Shaping a minibinder against a sugar epimerase

Our target is a dTDP-4-dehydrorhamnose 3,5-epimerase family protein from Reichenbachiella sp.

Its sequence is: MPETFDDILLLKSKGASDERGSFRKFFDESLLESVSFEIKQINHVETKAAHTLRGLHYQTGDHAEGKIFRVLNGSIQLGFFDTTSEKSGSLILDDVDKAYYVPRGYATGYLTLSRNTTVFYMSDNSYAPSHESGLRPNDPILRIDWLNKTYHQSEKDKSWPNWK

The site combines strands carrying H51, Q77, L91 and I92 with loops around the N-terminus, D94, R115 and L147. Every structure and binding effect here is inferred by computation, and none is observed in an experiment.

We start from this 87-residue binder: SEFLKKLEERMEKAKKENLEDYEKAKKLYEKAKKLAKKAGKKPLLGYNPKTGSGYTPSRELYLALSDILEILEMDEYNELYEYVKGR

Each step alters the reference, our best design so far. Swapped residues are always the binder's, and the residues they touch are the target's.

We begin with Y to R at position 47 and Y to N at 62. Loop residue Y47 lies against M1 and P2, while Y62, in helix 3, hydrogen-bonds to H51. The predicted consequence is much worse binding. No reliable docking emerges, perhaps because both aromatic rings are gone.

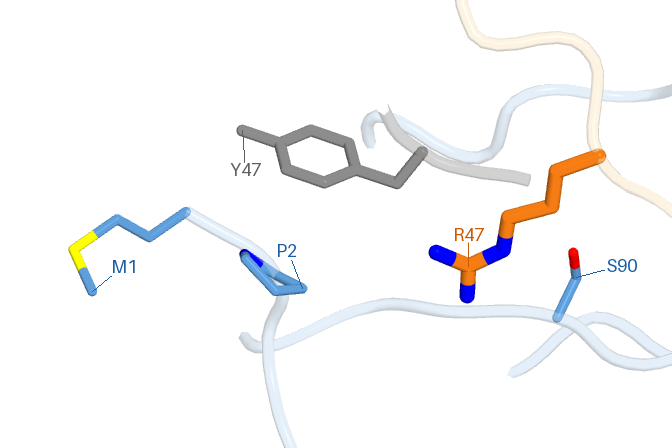
Y to R at 47 near target M1, P2 and S90, with the old side chain gray, the new one orange and the target blue. Dashes in these pictures mark polar contacts in a single prediction; the text follows the consensus of the predictions, so the two can differ.

Next come E to D at position 76 and Y to S at 81. E76 has no lasting partner; Y81, in helix 4, rests on S75 and L113 and hydrogen-bonds to D94. The expected effect on affinity is severely detrimental. The binder finds no convincing placement, plausibly because serine cannot span tyrosine's contacts.

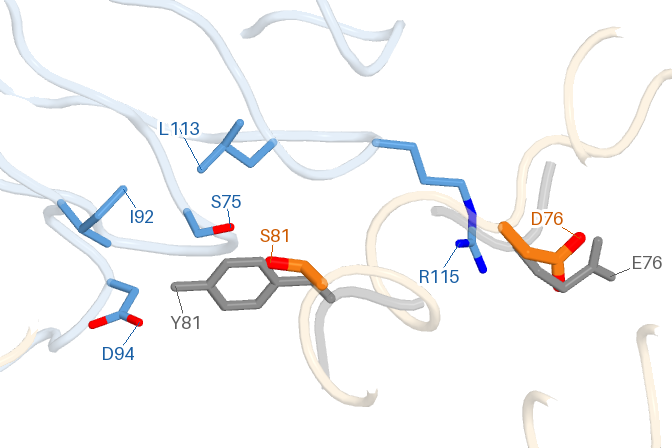
Y to S at 81 and E to D at 76, with target S75, D94, L113 and R115.

Now take Y to F at position 47, beside the target's N-terminus, and N to T at 78, where helix 4 meets S114 and the R115 backbone. These swaps render the binder more potent in prediction, and this becomes the reference. The binder shifts, setting F47 among F5, I8, F80, L91 and Y100, greasy surroundings that probably suit a ring without a hydroxyl. T78 keeps the backbone hydrogen bond and adds one to R115's side chain. Either swap could be responsible.

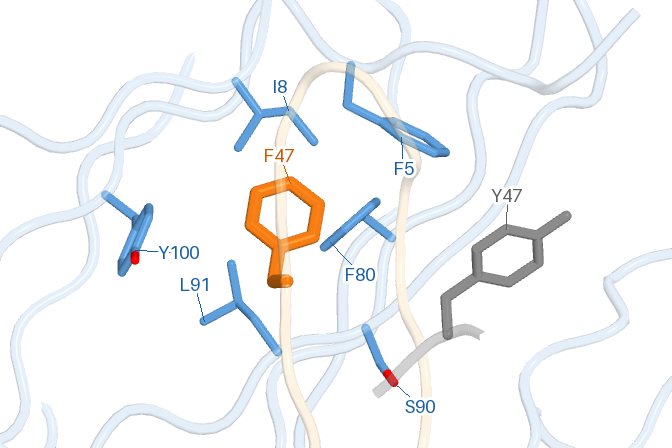
Y to F at 47, with target F5, I8, F80, L91 and Y100.

We try L to F at position 44 and K to H at 85. Loop residue L44 touches I92 and L147, and K85, in helix 4, pairs with D94. Note that the complex is expected to weaken greatly. No dependable arrangement appears; shorter, mostly neutral histidine may be a poor substitute in that salt bridge.

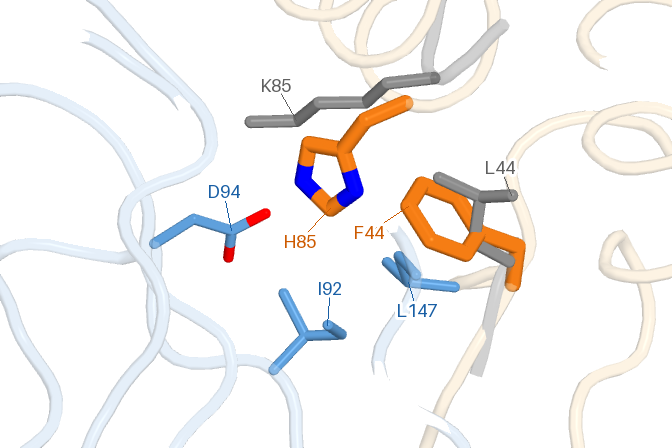
L to F at 44 and K to H at 85, with target I92, D94 and L147.

In helix 3, we swap R to L at position 59 and Y to I at 62. R59 forms a salt bridge with D145; Y62 now hydrogen-bonds to H51 and N148 and leans on L147. The computed verdict is strongly affinity-reducing. Docking becomes uncertain, likely because neither hydrocarbon side chain can make those polar contacts.

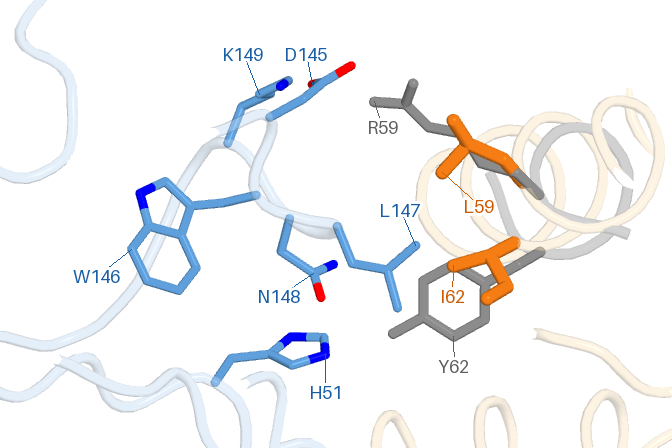
Y to I at 62 and R to L at 59, with target H51, D145, L147 and N148.

Consider P to L at position 49 and Y to H at 81. P49's loop backbone bonds to that of F5, while Y81 covers S75, I92 and L113 and bonds to D94. Modelled binding worsens sharply. L49 reaches I8 and Y100 but loses the backbone bond. H81 still bonds to D94 yet leaves I92 and L113, suggesting that ring size matters too.

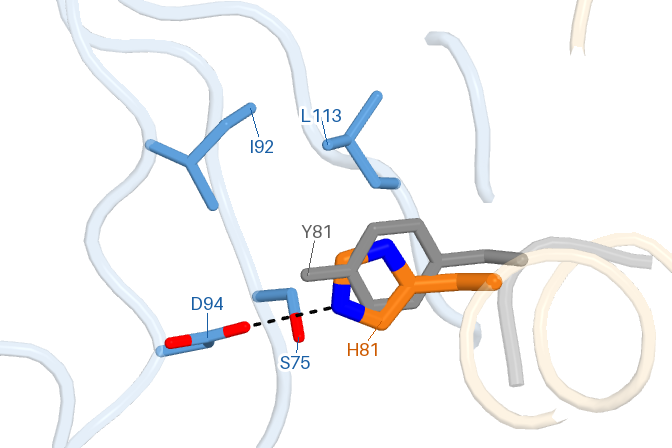
Y to H at 81, with target S75, I92, D94 and L113.

The next step is L to F at position 44, against I92 and L147, and L to I at 45, against Q77 and S90 through I92. The predicted effect is probably detrimental, with some doubt. F44 keeps its partners, but I45 trades S90 and L91 for L147, and the binder's Y55 loses its bond to Q77. Branching near the backbone may disturb this loop.

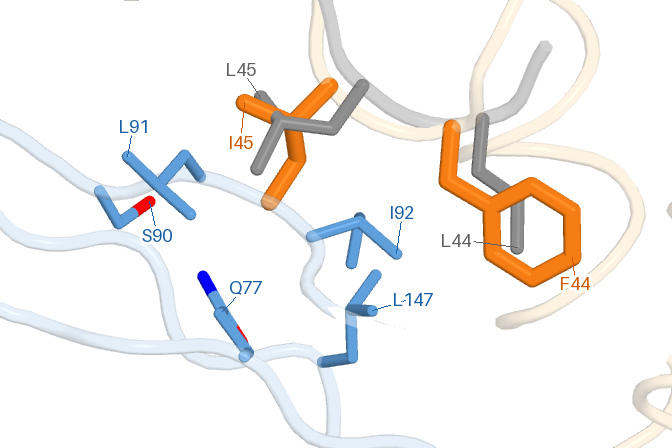
L to I at 45 and L to F at 44, with target Q77, S90, L91, I92 and L147.

Here we make K to V at position 50 and Y to F at 62. Loop residue K50 only grazes E3, T4 and D6; Y62 bonds to H51 and N148. The pair leaves the binder far less potent in prediction. No clear binding mode remains. The missing tyrosine hydroxyl is a reasonable suspect, though valine also removes a positive charge near acidic residues.

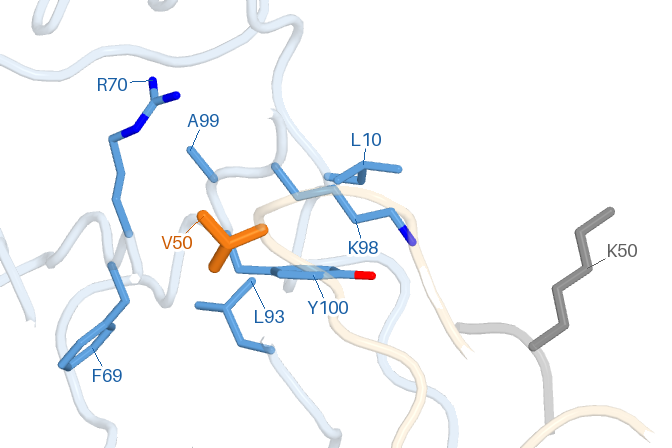
K to V at 50, with target L10, F69, R70 and Y100.

Then come Y to F at position 81 and K to E at 85, whose original side chains both engage D94. We expect a greatly weakened complex. The model cannot settle on a placement, presumably because phenylalanine offers D94 no hydrogen bond and glutamate repels it.

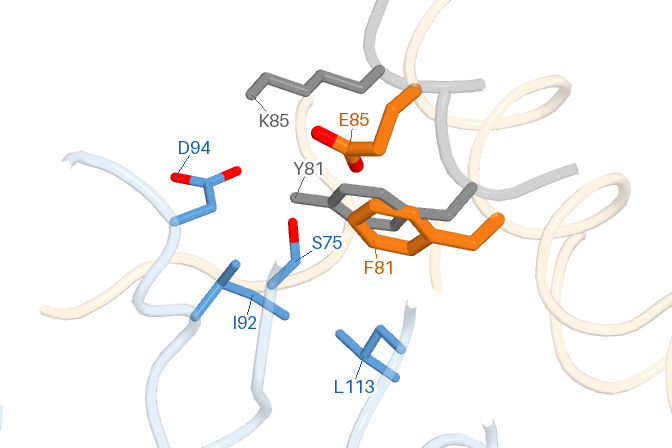
Y to F at 81 and K to E at 85, with target S75, I92, D94 and L113.

Back in the loop, we swap G to V at position 52 and Y to N at 55. G52 brushes E3 and F5; Y55 bonds to Q77 and the backbones of D145 and L147. The prediction is a large drop in affinity. V52 touches F5 and G89, but N55 scarcely reaches D145, and the binder's R59 loses its salt bridge. Asparagine seems too short to replace tyrosine.

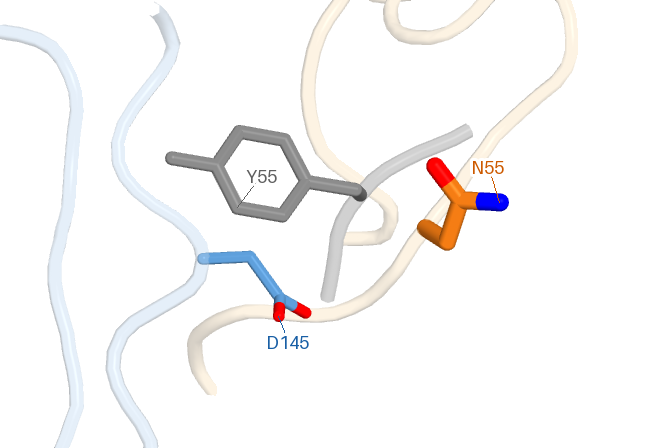
Y to N at 55, with target D145.

Now we pair P to L at position 49 with S to Y at 53. These loop residues bond to the backbones of F5 and S90, respectively. Predicted binding worsens. This time L49 keeps its bond, but Y53 finds no stable partner and the binder's F47 slips off F5 and F80. Bulkier residues may crowd the loop.

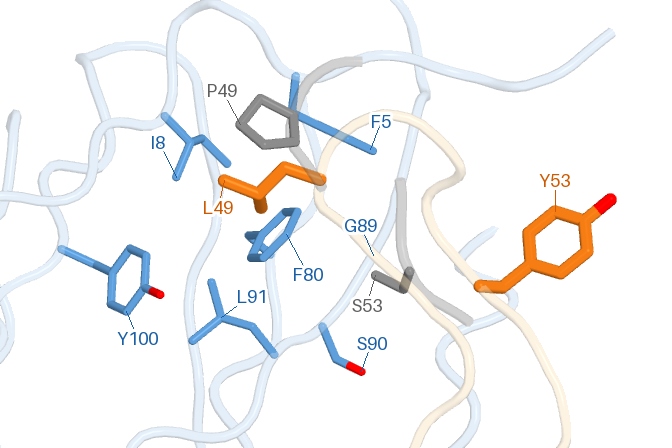
P to L at 49 and S to Y at 53, with target F5, I8, F80 and S90.

We turn to L to E at position 44, against I92 and L147, and S to Q at 66, where helix 3 just skims N148. The expected effect on affinity is beneficial, and we carry both forward. E44 makes no lasting contact, while Q66 bonds to the backbones of L147 and K149. The binder shifts again, moving F47 onto I92 and L147. Glutamine's reach probably helps, and F47 may compensate for the leucine, but the swaps are not tested separately.

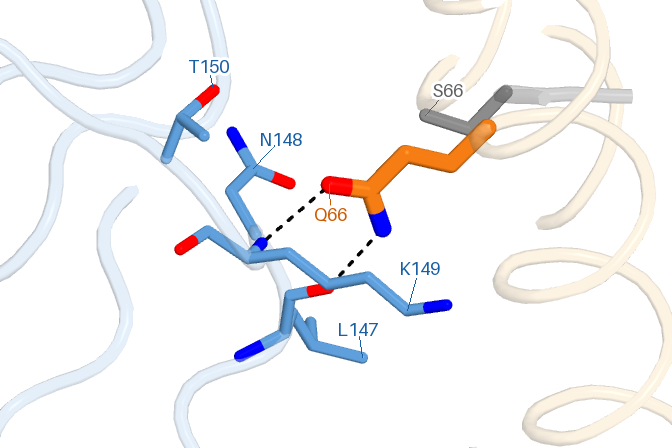
S to Q at 66, with target L147, N148, K149 and T150.

Next are Y to F at position 62 and T to D at 78. Y62 contacts L147 and N148, and T78 sits against S114 and R115. This renders the binder much less potent in the model. It has no trustworthy docking, despite aspartate's possible attraction to R115; losing both hydroxyls may explain it.

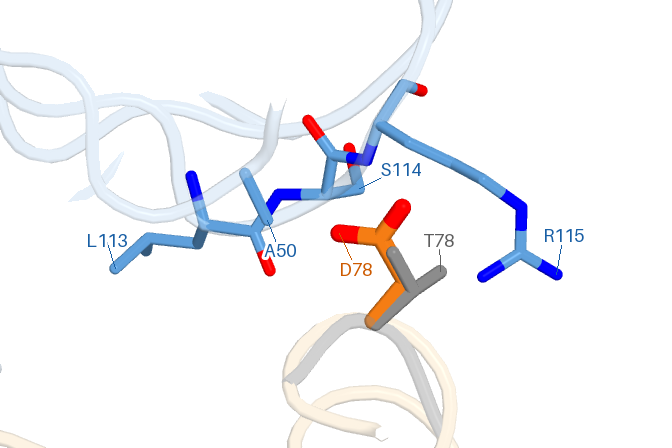
T to D at 78, with target A50, L113, S114 and R115.

Take N to D at position 48, a loop residue glancing off S90, and P to S at 57, in helix 3 without a regular partner. The complex is expected to weaken. Neither replacement holds a target contact, so the contacts leave this unexplained.

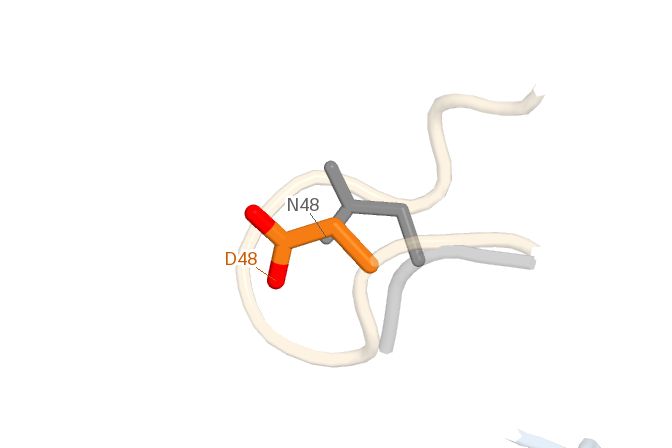
N to D at 48, with no target residue close enough to draw.

We swap R to F at position 59 and E to A at 79, whose original side chains form salt bridges with D145 and R115, respectively. The computed verdict is heavily affinity-reducing. No credible complex forms, probably because both charge pairs disappear.

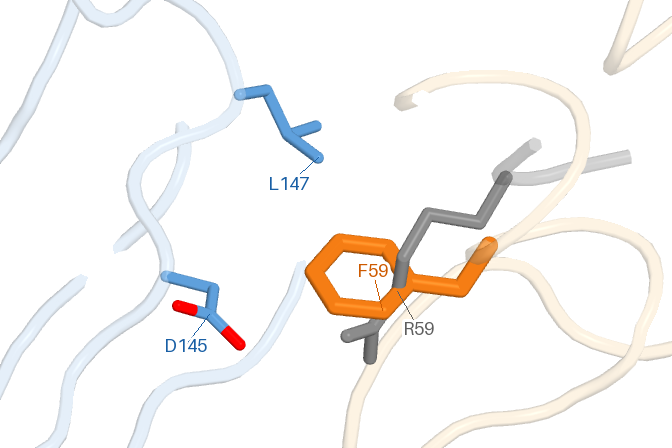
R to F at 59, with target D145 and L147.

The best design therefore carries E44, F47, Q66 and T78. It is predicted to bind far better than the start, with a confidently modelled interface.

Its sequence is: SEFLKKLEERMEKAKKENLEDYEKAKKLYEKAKKLAKKAGKKPELGFNPKTGSGYTPSRELYLALQDILEILEMDEYTELYEYVKGR

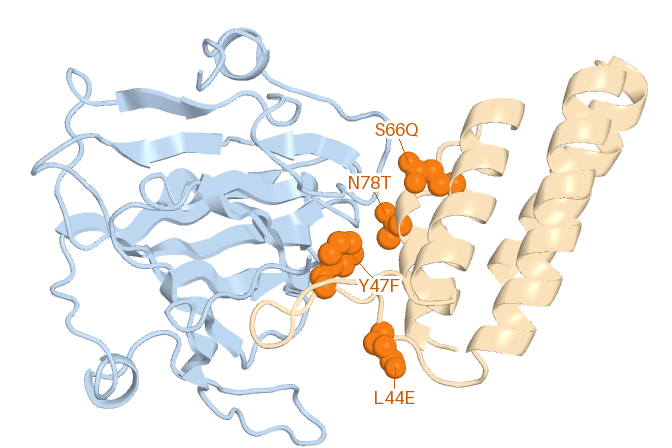
The final complex, target pale blue and binder pale orange, with changed side chains as orange spheres.

So what does this target want? Remembering that swaps come in pairs, the predictions favor a hydrophobic binder loop, with L45, F47 and P49 covering target F5, L91, I92 and L147. Around it, they favor long hydrogen-bonding side chains: binder Y62 and Q66 at the target's L147 to K149, and binder Y81 at target D94, along with a compact T78 beside target R115. They also favor matched charges, pairing binder R59, E79 and K85 with target D145, R115 and D94. They disfavor removing those charges, shrinking the tyrosines at 55, 62 and 81, stripping the hydroxyl at 62 or 81, and adding bulk at 49, 52 or 53.